Interviewer: The target is a DUF1048 domain-containing protein from Aeromicrobium marinum, and the binder is an 87-residue minibinder.

Target sequence: MTMFLTRMLADKRRYRQYRAAVHELPESHRAAVTALERYFHTAGMISDGQVVLTMLDDLLDLFRSAAAAGSSVHDVVGDDPIEFAEAFLGNYDEGRWIVKERTRLLAAIRAAT

Starting design: SVKDKIEALLQELVEVGDADDPEKYIKAVKKVLKELAKLLDDTDDEDEIDDILDAIMFLNQIMYQVEKNGKVMSKSELKELIEDFLA

Backbone model:
């Protein structure tokens, strides 16, 4: 079994554990985490699997802590869920393609001036 | 079933194994990701949602490896990876 296949299978197991924990949240918090996760998968840049899983675990912990404290989804994400989602993704910039593209743009513009 | 649809979509990727063009491979993966997103839109069932998101996560990791390394898996490697994922 290649190193690649072994890592992918371990990532799958860790991901399934994360989803199982999401299911234990109150319905509103579970729906919010799932919606944010979809946003990250479909709108975000490709990242290393360990970075993605760390981000998702941190997202889960944030909503789990909120649920335990009696805080609502709105208390967590505020009035602008897109702003919240982008700020959250910003904590994981080193694993995102967009950071590389921003660096390329800055370098190219600097060279042209 | 959703599982059957996911399997069919992932098997489409086996056809692009051994391709020398990573861009063609990435395009095929993005097409499957679009189809998975459509399946996600059509369901409120938690087990189906988990299966679809699992497949999306899997394909994003494949796409990351292709873009990062500039390398496309062989057809046999891709078939093995997909079979193990589906098990």
């Amino acid at each position: 079994m290649t190193m690649f296949l072994t890592r992918m299978l371990a990532d799958k197991r860790r991901y399934r554990q994360y989803r199982a924990a999401v299911h234990e949240l109150p319905e509103s918090h579970r729906a919010a985490v799932t919606a944010l996760e979809r946003y990250f998968h479909t709108a975000g840049m490709i990242s290393d699997g360990q970075v993605v899983l760390t981000m998702l675990d941190d997202l889960l912990d944030l909503f789990r802590s909120a649920a335990a404290a009696g805080s609502s989804v709105h208390d967590v994400v505020g009035d602008d869920p897109i702003e919240f989602a982008e700020a959250f993704l910003g904590n994981y910039d080193e694993g995102r393609w967009i950071v590389k593209e921003r660096t390329r743009l800055l370098a190219a513009i600097r060279a042209a001036t | 079933s959703v599982k059957d649809k996911i399997e069919a979509l992932l098997q489409e990727l086996v056809e692009v194994g051994d391709a020398d063009d990573p861009e063609k491979y990435i395009k095929a993966v993005k097409k499957v990701l679009k189809e998975l997103a459509k399946l996600l839109d059509d369901t409120d069932d938690e087990d189906e949602i988990d299966d679809i998101l699992d497949a999306i996560m899997f394909l994003n990791q494949i796409m990351y490896q292709v873009e990062k390394n500039g390398k496309v898996m062989s057809k046999s490697e891709l078939k093995e990876l997909i079979e193990d994922f589906l098990a």

How does the design sit?

Designer: Every structure and binding effect here is computed, not measured. The binder's helix 3 supplies most of the interface. Its acidic E46, D50, D51 and D54 face the target's basic R30, R19, R16 and K12, while L53, M57 and F58 cover a greasier stretch including target Y15 and M8. Helix 2 meets target R38, and helix 4 lies against target L5, M8 and K12.

Interviewer: Binder A37, in helix 2, only grazes target R38. Give me a call on A37D: keep, cut, or indifferent?

Designer: Keep; predicted binding improves. D37 forms a salt bridge and a backbone hydrogen bond with R38. The gain probably comes from engaging an arginine that alanine scarcely reaches, perhaps helped by the opposite charge. This variant becomes the parent sequence.

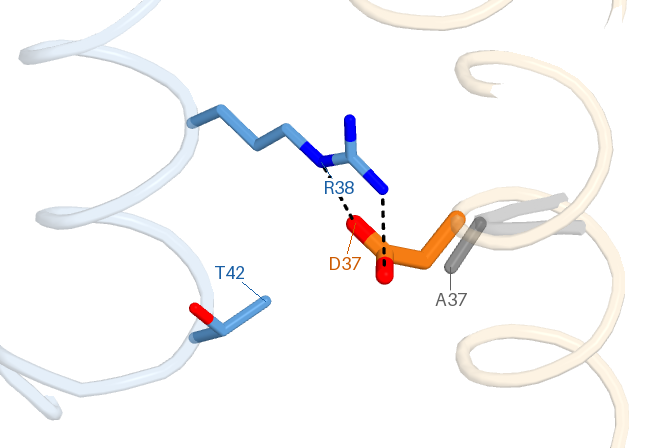
A37D beside target R38 and T42, with the old side chain gray, the new one orange and target residues blue. Here and below, any dashes link polar atoms that lie close in one sampled model; the text goes by what most predictions agree on, which may be fewer bonds.

Interviewer: Binder D41 also pairs with target R38, and F58 rests on target M8. Is D41Y/F58R harmful or helpful?

Designer: Harmful, the predictions say. Y41 touches R38 without a salt bridge. R58 still meets M8 but brings positive charge close to target K12, which loses its salt bridge to binder D54. Lost pairing and repulsion are both plausible causes, and the variant cannot separate them. Neither substitution is kept.

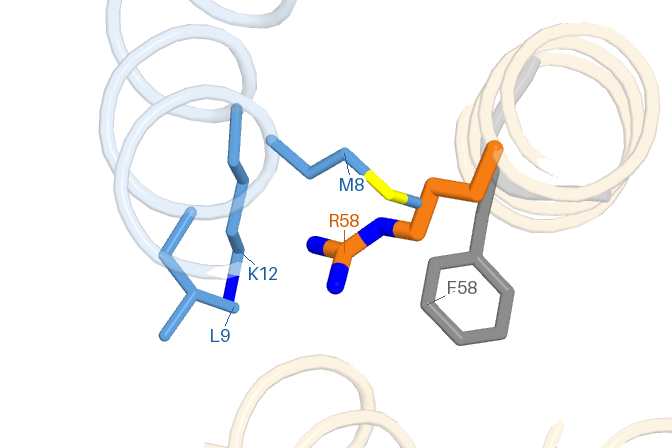
F58R with target M8, L9 and K12.

Interviewer: Early in helix 3, E46 hydrogen-bonds to target H23 and forms a salt bridge with R30. Characterise the binding outcome of E46S.

Designer: Unchanged predicted binding. Serine just brushes H23 and loses R30, which suggests those contacts contribute little. The parent sequence keeps E46.

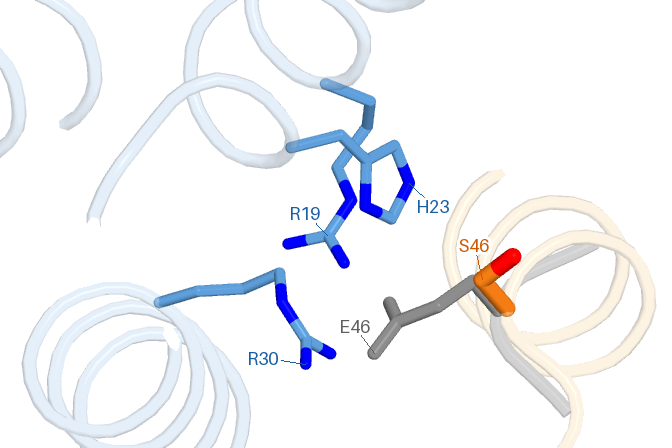
E46S with target R19, H23 and R30.

Interviewer: F85, in helix 4, leans against target K12. Your call on F85Y?

Designer: Indifferent; modelled binding is flat. Tyrosine keeps the contact and makes a backbone hydrogen bond with K12, while binder D54 goes from salt-bridging that lysine to simply touching it. One aromatic ring seems to serve as well as the other, and F85 stays.

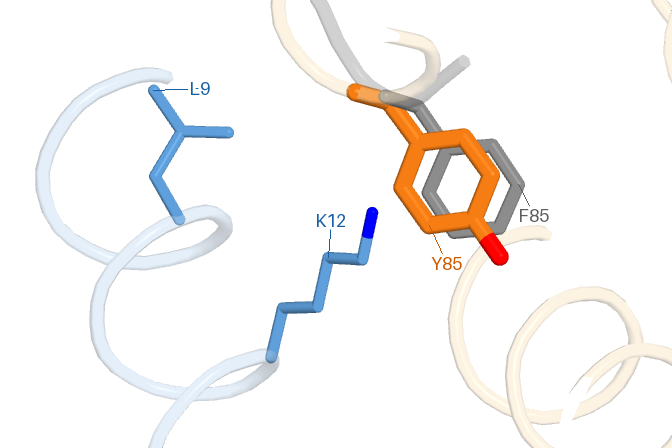
F85Y near target L9 and K12.

Interviewer: D54, in helix 3, forms salt bridges with target K12 and R16 and touches Y15. D84, in helix 4, sits against target L5. Is D54L/D84I harmful or helpful?

Designer: Helpful, by the prediction. L54 gives up the salt bridges and nestles against K12 and Y15. I84 reaches target M1, L5 and L9, with a backbone hydrogen bond to K12. Hydrophobic side chains probably suit these surfaces, including lysine's carbon stem, better than carboxylates, which are costly to bury. Neither substitution can claim the credit alone. Both join A37D in the parent sequence.

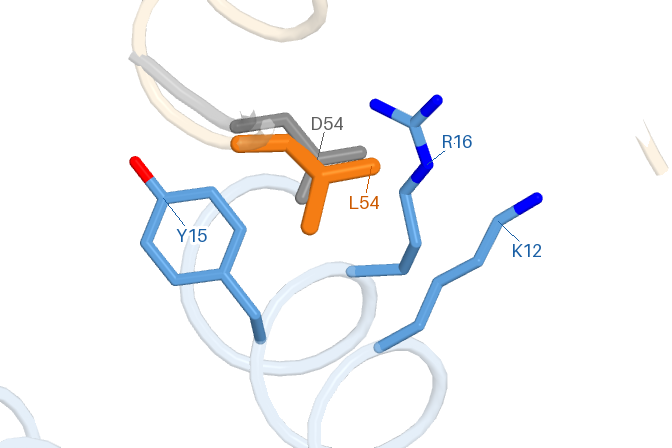
D54L with target K12, Y15 and R16.

Interviewer: N60, in helix 3, hydrogen-bonds to target H41. Characterise the outcome of N60K.

Designer: No change in computed binding. Lysine lies along H41 and hydrogen-bonds to the backbone of H41 and M45. Nearby, binder Q61 trades its bond with target D11 for bonds to the backbone of S47 and G49. This looks like an even exchange of polar contacts, so N60 remains.

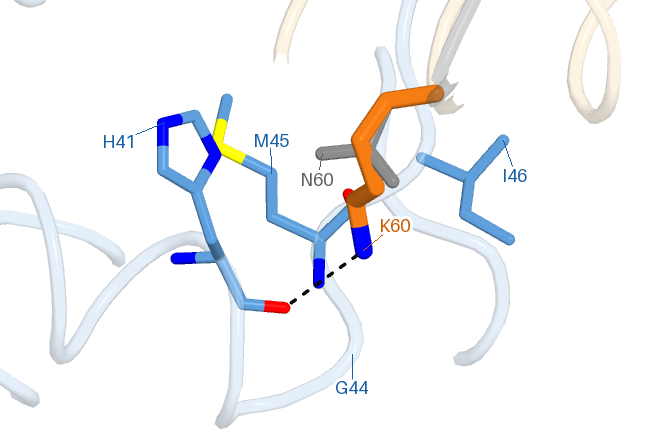
N60K among target H41, G44, M45 and I46.

Interviewer: Further along that helix, Q65 contacts target F4. Keep, cut, or indifferent on Q65H?

Designer: Indifferent; expected binding holds level. Histidine meets the same phenylalanine, and its ring apparently offers nothing beyond what glutamine provides. The parent sequence is unchanged.

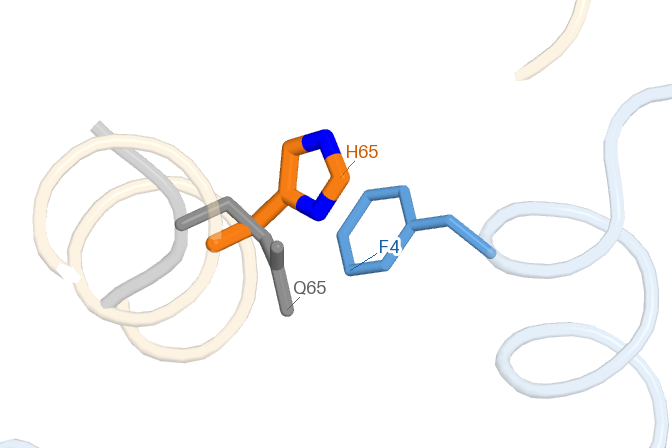
Q65H beside target F4.

Interviewer: D50, in helix 3, makes a salt bridge with target R19 and a hydrogen bond with H23. Does D50W harm or help?

Designer: It harms predicted binding. Tryptophan lies against R19 and V22 but makes neither polar bond. Its neighbours shift too: binder D51 switches from target R16 to R19, and L53 leaves Y15 for R38 and H41. I infer that this site prefers a small acid, though lost charge and added bulk could each be responsible. D50 stays.

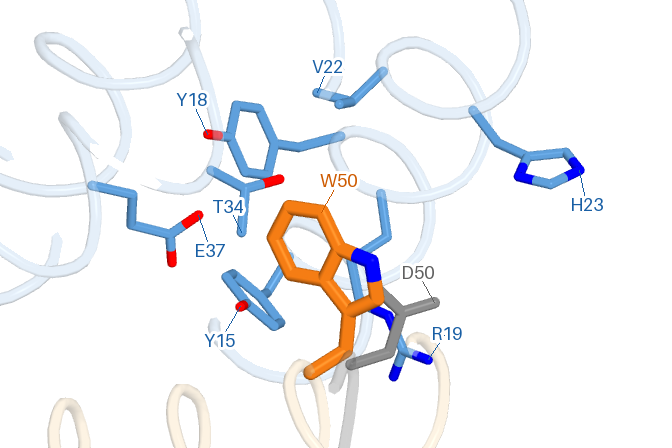
D50W with target Y15, Y18, R19, V22, H23, T34 and E37.

Interviewer: S74 sits in a binder loop with no lasting target contact. What is the outcome of S74T?

Designer: Unchanged binding in the prediction. Threonine makes no lasting contact either, so its extra methyl group presumably has nothing to act on. It is not adopted.

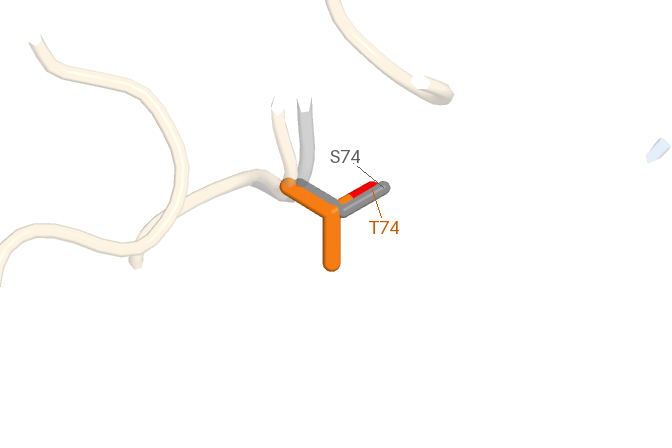
S74T, with no target residue close enough to be drawn.

Interviewer: L81, in helix 4, touches target L5 and M8. Give me a call on L81V.

Designer: Indifferent; predicted binding is flat. The shorter valine holds M8 but lets go of L5, while binder I84 gains M8 and loses M1. The patch seems able to accommodate a smaller hydrophobic residue. L81 is retained.

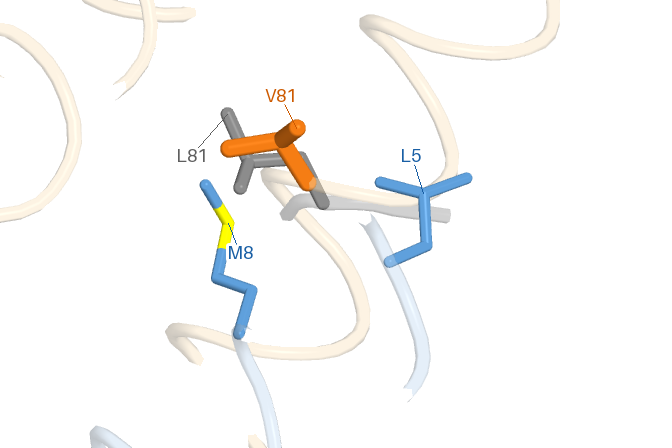
L81V with target L5 and M8.

Interviewer: Binder F58 now touches target M8 and K12, and Y64 lies on the target loop at I46, S47 and D48. Is F58Q/Y64F harmful or helpful?

Designer: Neither, as modelled. Q58 keeps only M8, and F64 keeps the loop contacts. That suggests the hydroxyl at 64 is dispensable and position 58 need not be aromatic, although the effects could offset each other. Both are left out.

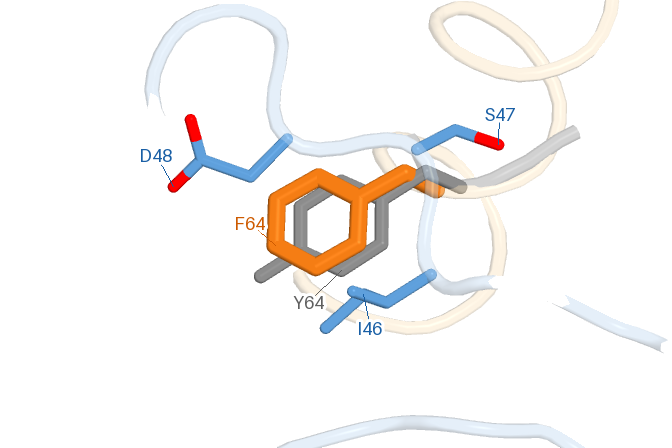
Y64F against target I46, S47 and D48.

Interviewer: Q65 touches target F4, and the binder's terminal A87 makes a backbone hydrogen bond with target K12. Characterise Q65H/A87N.

Designer: Unchanged computed binding. H65 again meets F4, while N87 loses the bond and hardly reaches K12. A bond at a chain end, where residues tend to be mobile, may be worth little. The parent sequence stands.

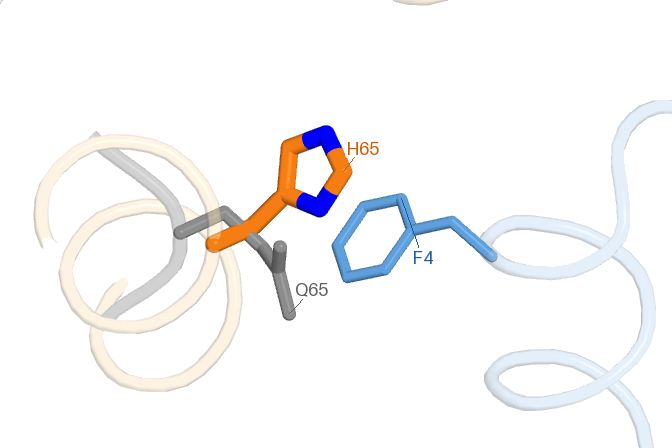
Q65H, from the Q65H/A87N variant, next to target F4.

Interviewer: In this parent sequence, E46 pairs with target R19 and R30 and touches H23. E77, in helix 4, contacts target T2 and L5. Your call on E46K/E77L?

Designer: Indifferent; predicted binding holds steady. K46 keeps H23 but loses the salt bridges, and L77 sits against F4 and L5. The leucine could be masking a loss, but the earlier serine result also suggests that charge at 46 matters little. Neither is carried forward.

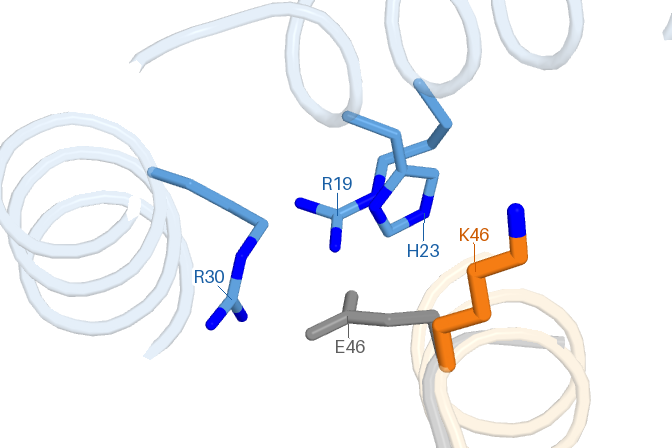
E46K with target R19, H23 and R30.

Interviewer: D37 has its salt bridge and backbone bond with target R38, and the binder's loop residue M73 touches target F4 and L5. Is D37Y/M73I harmful or helpful?

Designer: Neither, the model indicates. Y37 lies against R38 without those bonds, and I73 keeps only F4. So position 37 may need to reach the arginine more than it needs a charge, though the second substitution clouds that inference. D37 and M73 remain.

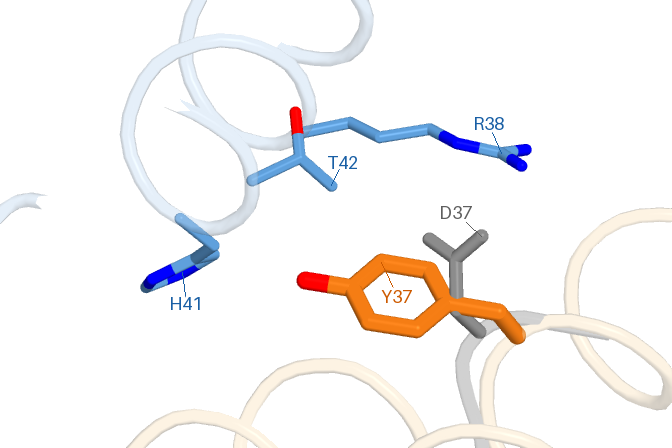
D37Y near target R38, H41 and T42.

Interviewer: Take E46 again, paired with target R19 and R30, along with M57, which sits mid-helix against target D11, Y15 and L53. Characterise E46D/M57F.

Designer: Unchanged predicted binding. The shorter D46 keeps R30 and H23 but drops R19. F57 leaves Y15, retains D11 and L53, and adds G49 and V52. The site appears to have room for a ring without rewarding it. The parent sequence takes neither.

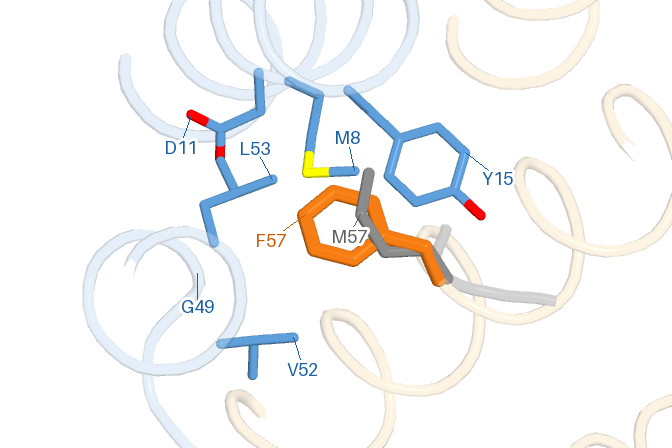
M57F among target M8, D11, Y15, G49, V52 and L53.

Interviewer: In helix 3, I62 skims target F4 and Q65 rests on it. Keep, cut, or indifferent on I62Y/Q65Y?

Designer: Indifferent; modelled binding is flat. Y62 still only skims F4, and Y65 takes over glutamine's contact. The larger rings seem to find little new surface to cover, and neither is kept.

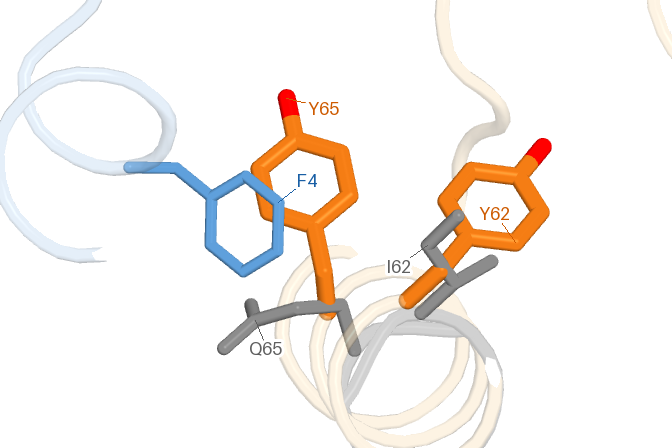
I62Y and Q65Y around target F4.

Interviewer: D47, in helix 3, has no persistent target contact. Is D47E harmful or helpful?

Designer: Neither, by computation. Glutamate carries the same charge on a longer arm and still finds no steady partner, which likely explains the result. D47 stays.

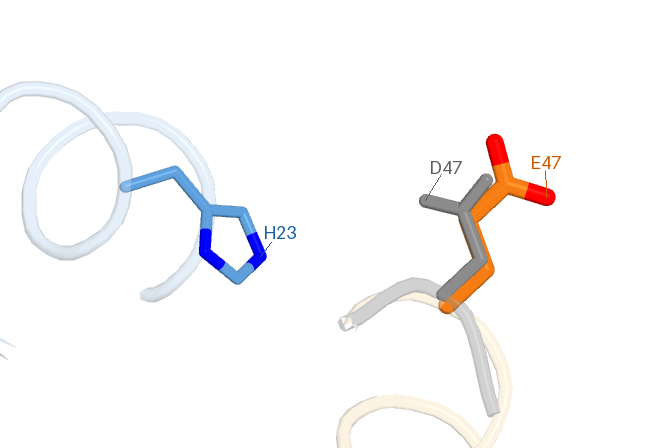
D47E with target H23.

Interviewer: A87 has that backbone hydrogen bond with target K12. Characterise A87N on its own.

Designer: Unchanged predicted binding. Asparagine makes only glancing contact with K12, as it does alongside Q65H, supporting the idea that the terminal bond adds little. It is not adopted.

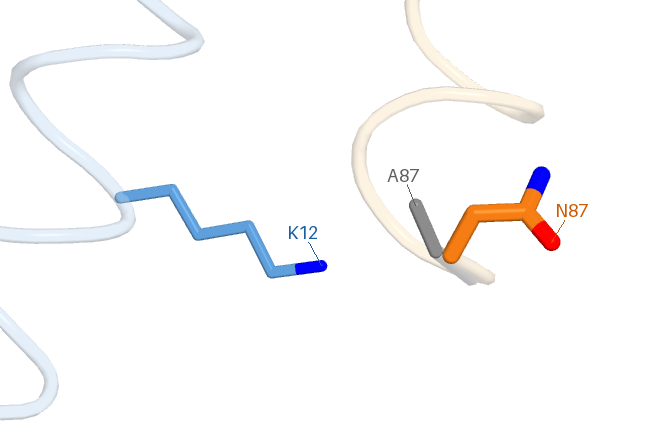
A87N beside target K12.

Interviewer: Which design comes out best overall?

Designer: The parent sequence carrying A37D/D54L/D84I. Its predicted binding is far better than the starting design's, and its interface is modelled with confidence.

Final design: SVKDKIEALLQELVEVGDADDPEKYIKAVKKVLKELDKLLDDTDDEDEIDDILLAIMFLNQIMYQVEKNGKVMSKSELKELIEIFLA

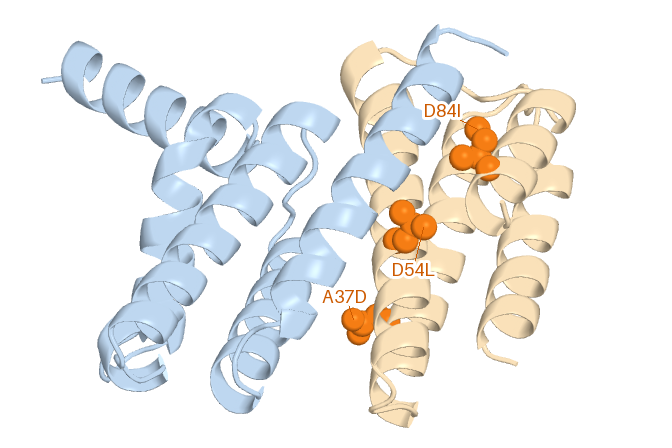
The whole final complex, with the target pale blue, the binder pale orange and the side chains that differ from the start as orange spheres.

Interviewer: What does this target want from a binder?

Designer: The predictions favor hydrophobic cover for the target's N-terminal stretch, from M1, L5, M8 and L9 through the stem of K12 to Y15. Leucine at binder 54 and isoleucine at 84 together do better there than aspartates, even at the cost of salt bridges. Binder L53, M57, F58 and L81 fill out that surface, and an aromatic ring at 64 covers the target's I46 to D48 loop.

Beside that patch, they favor a small acid at binder 50 for target R19 and H23, and a side chain at 37 that reaches target R38, with aspartate a good choice. Binder 46, 47, 60, 65, 74 and 87 look tolerant of the substitutions tried.

They argue against tryptophan at 50, and against combining loss of the acid at 41 with a positive charge at 58, next to target K12. Extra aromatic bulk around target F4 brings no predicted benefit.